Student: What does this target want from a minibinder? Here are the sequences.

The target, the T3SS negative regulator GrlR from Propionispora: MSKSIWSFQFRTKNLSFGAGTAVLDGDQLIGGDASFYHVGKLSFENDAITGSVCVNKHGTGPSFFGAIHSYTLSLTGHRKEDQMTLSGYMVENPLLKITMELTKILDLE

The starting binder: SKLKQAFLNHFDTLQEMIDEGYDQHARILVDLIDDALDEHPKVKKELAKDFESLINQVDAKFGN

In silico complex, binder last:
Amino acid sequence: MSKSIWSFQFRTKNLSFGAGTAVLDGDQLIGGDASFYHVGKLSFENDAITGSVCVNKHGTGPSFFGAIHSYTLSLTGHRKEDQMTLSGYMVENPLLKITMELTKILDLE
Amino acid sequence: SKLKQAFLNHFDTLQEMIDEGYDQHARILVDLIDDALDEHPKVKKELAKDFESLINQVDAKFGN
């Protein structure tokens, strides 16, 4: 398994937000931005991706869902070359859907 | 309905973001709610006026 650094951002239909960086170490994804850090795992079946990422607030201001400090994203998506596009929902409140886009910056090993 | 109540809970969160002045959070939540409502046309119709009122508040408070 390899290690790599990825940039990411979250997206709605009109907005991009929460840009940050993450390390993918084998199946473990760890990263963050100014307000949140996240720790999770991605499973790869060829180009198909499934994953679960716990997002934790470390900055000021609210989460998207009010005063909660931690939530879990359930994600599915695809990778193509140096890109991953993941779509999913907050497990605790699954009605709302969000997209995460990642671009590889650097292979480490 | 349980589905309608779930949307109304998100409307309450959106109202909180508006009241507290969190422009970007409010606009993100509008987009997410709008996408979810599109998947539920009957509830979308029932809540159309309530949702439009929230969108108008976002535009009035955080717009140009």

Tutor: The site lies in target loops: Thr12 to Phe17, Pro62 to Ala67, and Asn93 with Leu95 to Lys97. The binder meets them mainly with its first two helices. All structures and outcomes here are computed, not measured, and real binding may differ. Each candidate alters the best binder so far, the incumbent, and its substitutions carry forward only if it does better.

Student: How does leucine 29 to asparagine, aspartate 31 to glutamate and isoleucine 33 to proline compare with the start?

Tutor: It is predicted to fall far short. The model cannot place it reliably, so its contacts are unknown. Proline probably disrupts the second helix, though the substitutions cannot be separated.

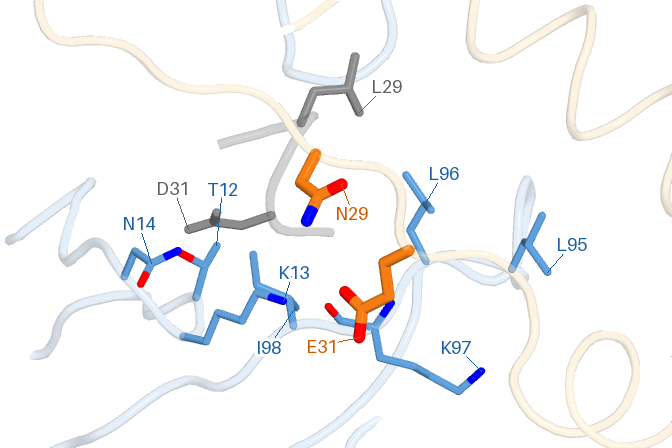
Aspartate 31 to glutamate and leucine 29 to asparagine, overlaid on the earlier pose with target Thr12, Asn14 and Leu96; old side chains are gray, new ones orange and target residues blue. Only one of the repeated predictions is pictured each time, with dashes for its possible hydrogen bonds; the text goes by what most predictions agree on, which may be fewer bonds.

Student: Does histidine 25 to isoleucine, isoleucine 28 to phenylalanine and aspartate 31 to glutamate compromise binding?

Tutor: No, predicted binding holds level. Phe28 spreads further, reaching target Phe10, and Glu31 keeps the hydrogen bonds to target Thr12 and Asn14. But Ile25 cannot make histidine's bond to the target's Pro62 backbone, so gains and losses may cancel.

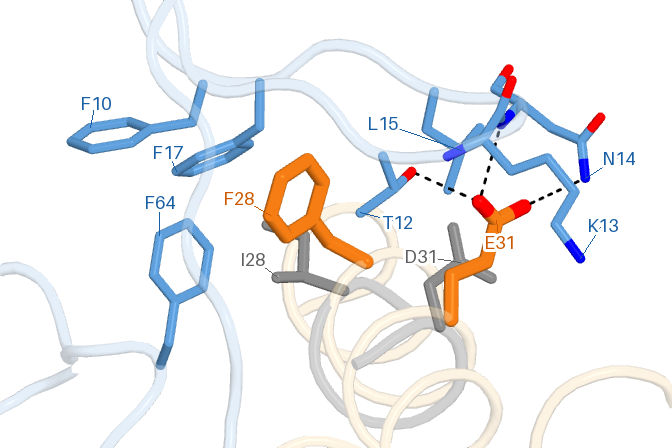
Isoleucine 28 to phenylalanine and aspartate 31 to glutamate, with target Phe10, Asn14 and Phe17.

Student: What's the verdict on threonine 13 to aspartate with isoleucine 28 to valine?

Tutor: Favorable: stronger predicted binding, making this the incumbent. Asp13 rests on target Gly66, which threonine only grazed. The smaller Val28 leaves target Leu15 but keeps Phe17 and Phe64, perhaps letting the helices seat better. Either substitution could be responsible.

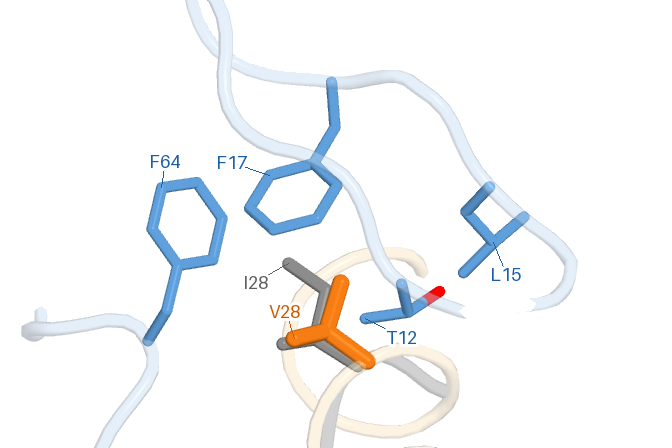
Isoleucine 28 to valine, with target Leu15, Phe17 and Phe64.

Student: How does glutamate 16 to tryptophan with aspartate 31 to glutamate compare?

Tutor: It closely matches the incumbent in the prediction. Trp16 covers target Pro62 and Ala67, where glutamate had little contact, and Glu31 reaches target Leu15. However, binder Met17 loses target Pro62, possibly offsetting this.

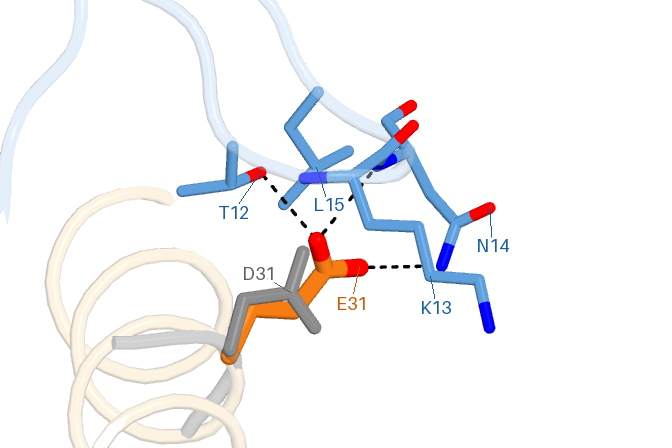
Aspartate 31 to glutamate, with target Thr12, Lys13, Asn14 and Leu15.

Student: Does histidine 10 to glutamine with lysine 49 to glutamate weaken binding?

Tutor: No, it is expected to bind about equally. Gln10 trades packing on target Leu95 for hydrogen bonds to Asn93 and the Phe65 backbone. Binder position 49, on the third helix, makes no lasting contact either way.

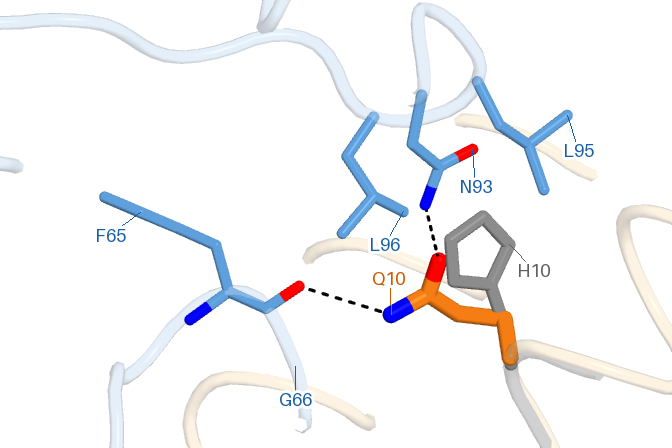
Histidine 10 to glutamine, with target Phe65, Asn93 and Leu95.

Student: Your verdict on histidine 10 to asparagine with valine 28 to isoleucine?

Tutor: Indifferent: no real predicted change. Asn10 also exchanges target Leu95 for a hydrogen bond to Asn93, and Ile28 touches the same target phenylalanines as valine.

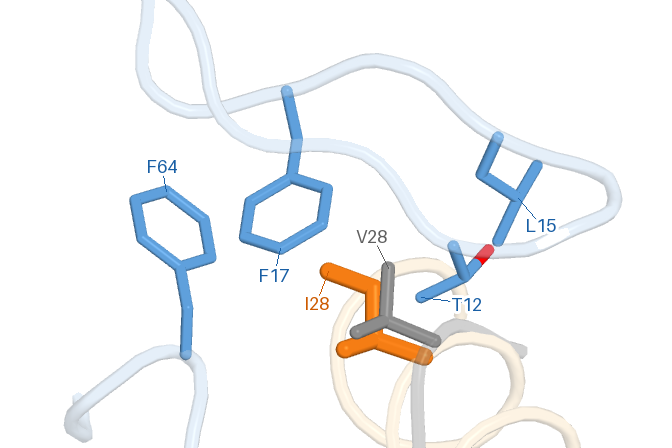
Valine 28 to isoleucine, with target Phe17 and Phe64.

Student: How does leucine 3 to isoleucine, histidine 25 to lysine and leucine 32 to tyrosine measure up?

Tutor: Its predicted affinity falls far below the incumbent's. Binder position 3 stays peripheral, and Lys25 preserves histidine's contacts. Leu32 lay against target Thr12, Phe65 and Leu96; tyrosine extends to Phe17 and Lys97 too. I suspect its bulk and hydroxyl suit this largely nonpolar patch poorly.

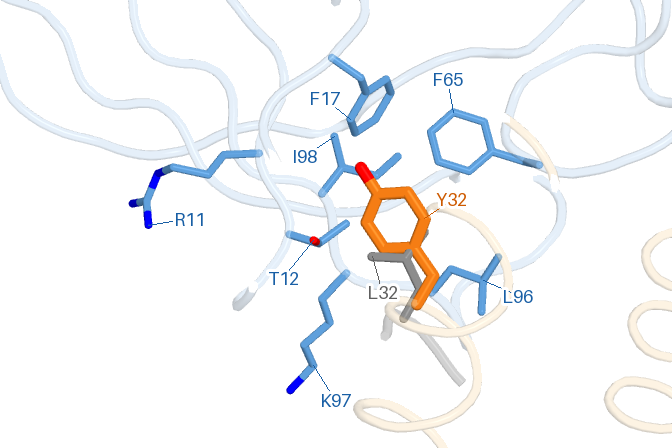
Leucine 32 to tyrosine, with target Thr12, Phe65, Leu96 and Lys97.

Student: Does aspartate 13 to threonine, valine 28 to isoleucine and aspartate 31 to glutamate cost anything?

Tutor: Yes, predicted binding weakens. Thr13 draws back from target Gly66, while Ile28 and Glu31 largely keep the old contacts. Those two have appeared in neutral candidates, which suggests that losing Asp13 matters most.

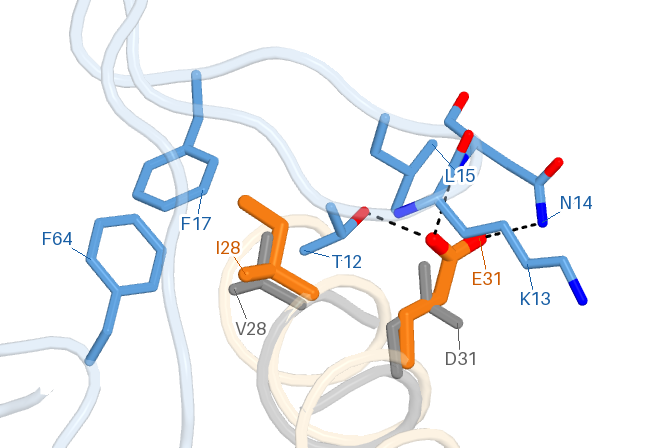
Aspartate 31 to glutamate and valine 28 to isoleucine, with target Asn14, Phe17 and Phe64.

Student: What's the verdict on alanine 6 to valine, aspartate 13 to glutamate and leucine 29 to tyrosine?

Tutor: Unfavorable: much weaker predicted binding. Val6 gains target Leu95, Glu13 swaps target Gly66 for a bond to the Ala67 backbone, and Tyr29 spreads from target Phe65 to Phe64 and Leu96. The larger side chains may crowd the interface, but the contacts identify no culprit.

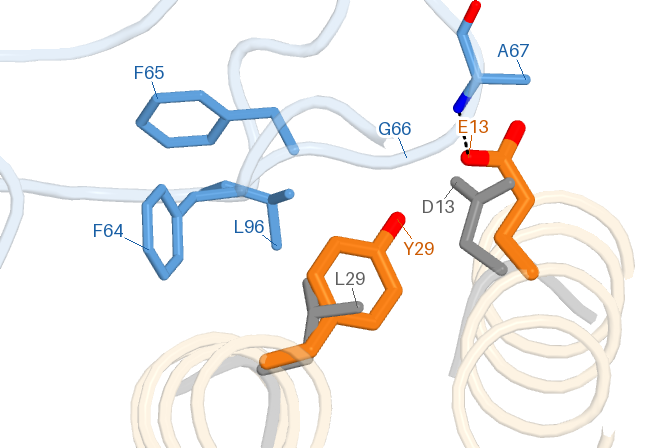
Leucine 29 to tyrosine and aspartate 13 to glutamate, with target Phe64 through Ala67.

Student: How does leucine 32 to tryptophan with aspartate 35 to tyrosine compare?

Tutor: It trails the incumbent badly in the prediction. Trp32 reaches beyond leucine's patch to target Met90 and Ile98, and Tyr35 forfeits the salt bridge to target Lys13. Both excess bulk and the lost charge pair could hurt; touching more need not mean fitting better.

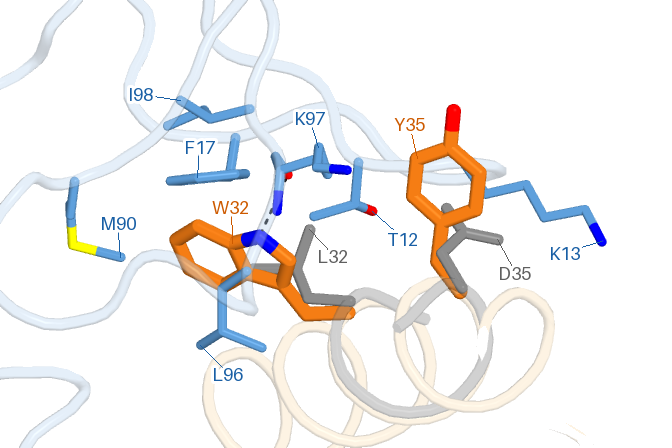
Leucine 32 to tryptophan and aspartate 35 to tyrosine, with target Lys13, Met90 and Ile98.

Student: Does histidine 10 to tyrosine with arginine 27 to tyrosine compromise binding?

Tutor: No, the prediction is about even. Tyr10 keeps target Leu95 and Leu96 and bonds to the Asn93 backbone. Tyr27, like arginine, only brushes target Leu15. Binder position 10 seems tolerant.

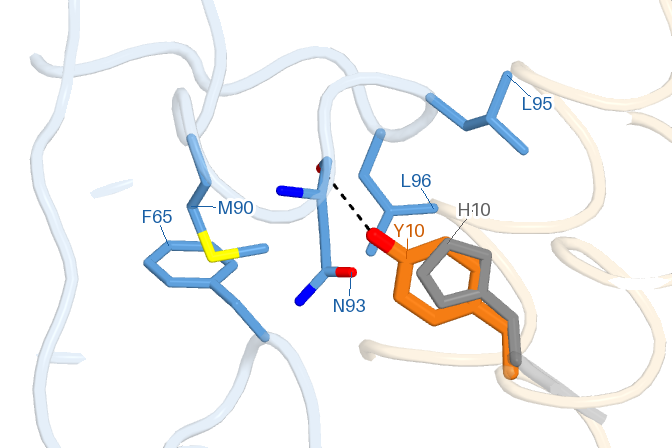
Histidine 10 to tyrosine, with target Asn93, Leu95 and Leu96.

Student: And the verdict on valine 28 to phenylalanine with histidine 40 to tyrosine?

Tutor: Unfavorable: weaker modelled binding. Binder position 40 remains marginal. Phe28 extends to target Phe10 and Ile98, while binder Leu29 loses target Phe65. The ring may shift the helix, although an earlier combination tolerated it.

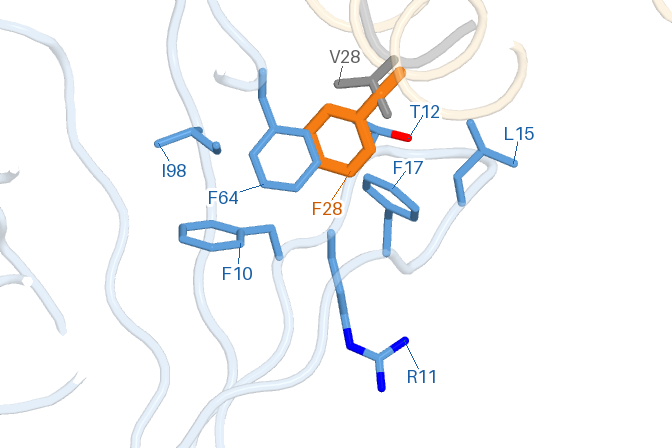
Valine 28 to phenylalanine, with target Phe10, Phe17, Phe64 and Ile98.

Student: How does leucine 29 to arginine with aspartate 31 to glutamate fare?

Tutor: It is predicted to fall short. Glu31 bonds as before. Arg29 replaces packing on target Phe65 with backbone hydrogen bonds to Ser63 and Phe64, probably poor payment for bringing a charge into nonpolar surroundings.

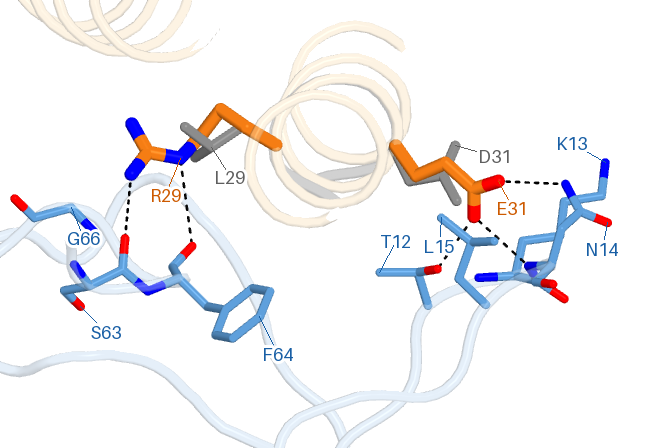
Aspartate 31 to glutamate and leucine 29 to arginine, with target Asn14, Ser63 and Phe64.

Student: Does glutamate 16 to lysine, valine 28 to alanine and isoleucine 33 to valine impair binding?

Tutor: Yes, according to the prediction. The contacts hardly change, so they don't explain it. Ala28 still meets target Phe17 and Phe64, but may fill the space too thinly.

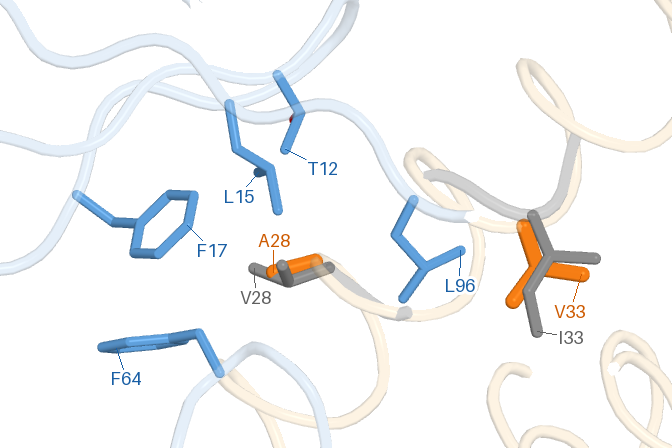
Valine 28 to alanine and isoleucine 33 to valine, with target Phe17, Phe64 and Leu96.

Student: What's the verdict on methionine 17 to phenylalanine with aspartate 31 to glutamate?

Tutor: Favorable: predicted binding strengthens, and this becomes the incumbent. Binder Phe17 adds target Gly66 to methionine's Pro62 contact, and Asp13 bonds to the target's Ala67 backbone. A flat ring plausibly suits this proline and glycine surface. Glu31 again reaches target Leu15, but has accompanied no earlier gain, so phenylalanine is the likelier cause.

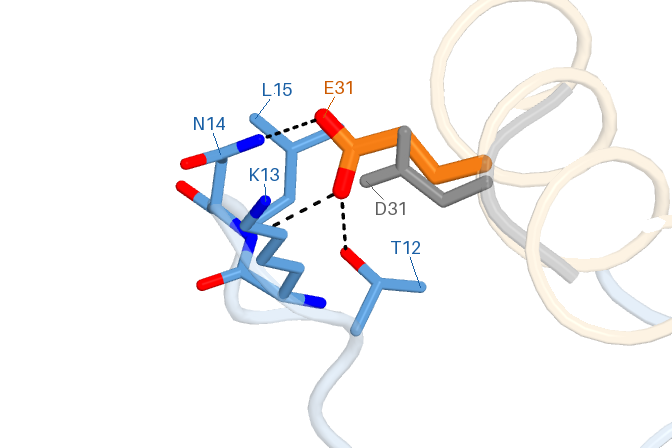
Aspartate 31 to glutamate, with target Thr12 through Leu15.

Student: How does aspartate 13 to valine, glutamine 24 to isoleucine and histidine 25 to serine compare?

Tutor: It is expected to bind far more weakly. Val13 and Ser25 lose the hydrogen bonds to the target backbone at Ala67 and Pro62, respectively, and Ile24 leaves target Phe64. Together these probably loosen the hold on that loop.

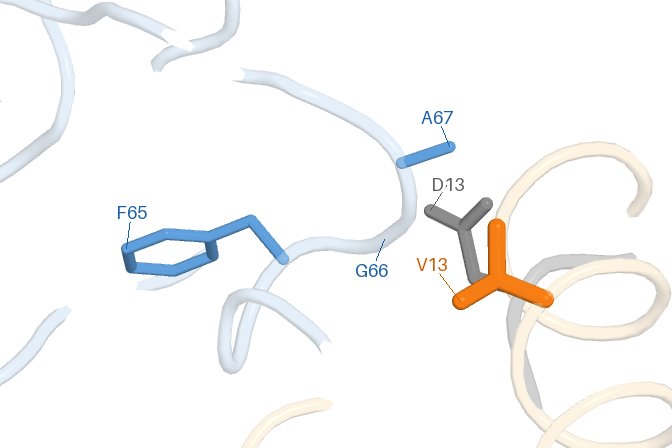
Aspartate 13 to valine, with target Phe65, Gly66 and Ala67.

Student: Does aspartate 13 to lysine with valine 28 to phenylalanine compromise binding?

Tutor: Yes, severely, in the prediction. Phe28 again stretches to target Phe10. The binder's new lysine loses the bond to target Ala67 and scarcely reaches Gly66. Unlike aspartate, it cannot accept a hydrogen bond from a backbone amide, which may contribute.

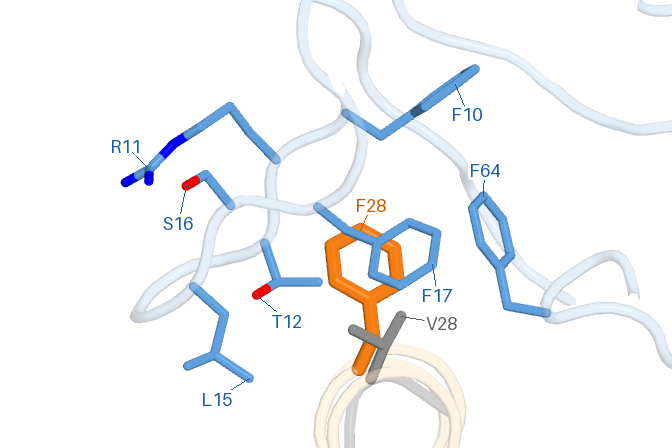
Valine 28 to phenylalanine, with target Phe10, Leu15, Phe17 and Phe64.

Student: Your verdict on aspartate 13 to tryptophan, phenylalanine 17 to tryptophan and glutamine 24 to phenylalanine?

Tutor: Unfavorable: far weaker predicted binding. Trp13 keeps target Gly66 but drops the Ala67 bond. Trp17 retains phenylalanine's contacts, and Phe24 adds target Leu15 and Phe17. The lost bond or the combined bulk could be to blame.

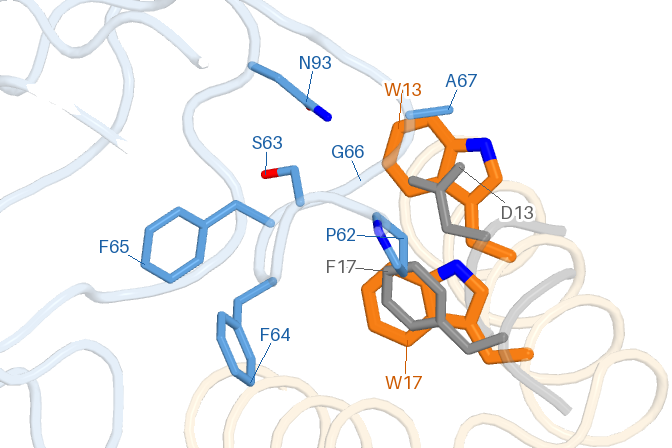
Phenylalanine 17 to tryptophan and aspartate 13 to tryptophan, with target Pro62, Gly66 and Ala67.

Student: How does glutamate 16 to tryptophan, valine 58 to isoleucine and aspartate 59 to arginine compare?

Tutor: It is predicted to outperform the incumbent, and replaces it. Trp16 lies on target Pro62 and Ala67, where glutamate had no lasting contact, and binder Phe17 gains target Phe64. Tryptophan appeared in a neutral candidate beside Met17, so it may need its aromatic neighbour. Ile58 and Arg59 stay off the target but could help indirectly.

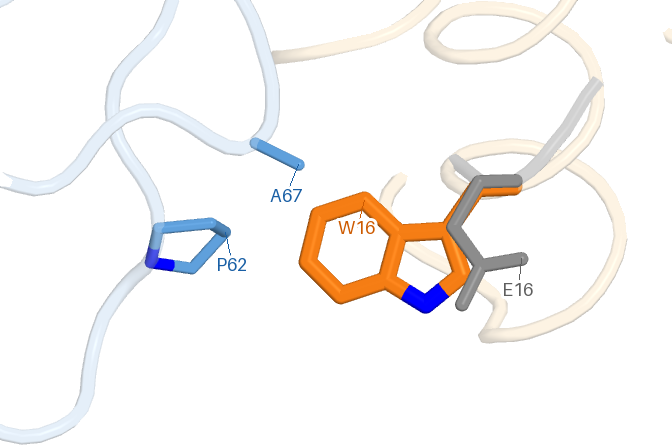
Glutamate 16 to tryptophan, with target Pro62 and Ala67.

Student: Which design is best overall?

Tutor: That one, with a confidently modelled interface and far stronger predicted binding than the start. It carries Asp13, Trp16, Phe17, Val28, Glu31, Ile58 and Arg59.

Its sequence: SKLKQAFLNHFDDLQWFIDEGYDQHARVLVELIDDALDEHPKVKKELAKDFESLINQIRAKFGN

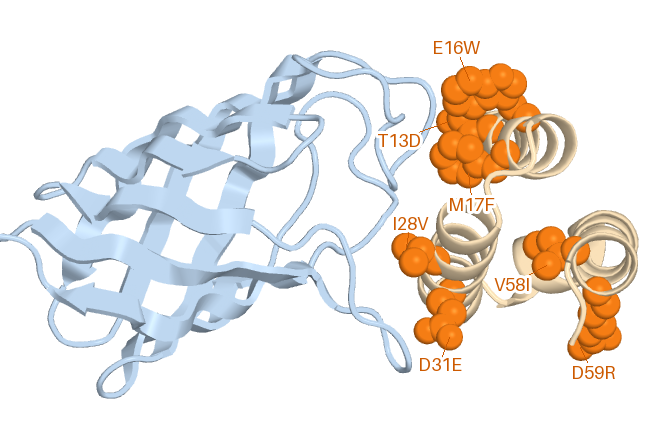
The final complex, with the target pale blue, the binder pale orange and side chains differing from the start as orange spheres.

Student: So what does this target want?

Tutor: Along the target's Pro62 to Ala67 loop, the predictions favor a short carboxylate at binder position 13, aromatic rings at 16 and 17 together, and a hydrogen bond donor such as His25. They favor modest aliphatic side chains in the middle: Val28 against target Phe17 and Phe64, with leucines at binder positions 29 and 32. Either acid at binder position 31 serves target Thr12 and Asn14. Binder Phe7 and the tolerant position 10 cover target Leu95.

They disfavor replacing Asp13, large rings at binder positions 29 and 32, arginine at 29, alanine or usually phenylalanine at 28, and proline within the second helix. Since substitutions came in groups, each preference remains an inference.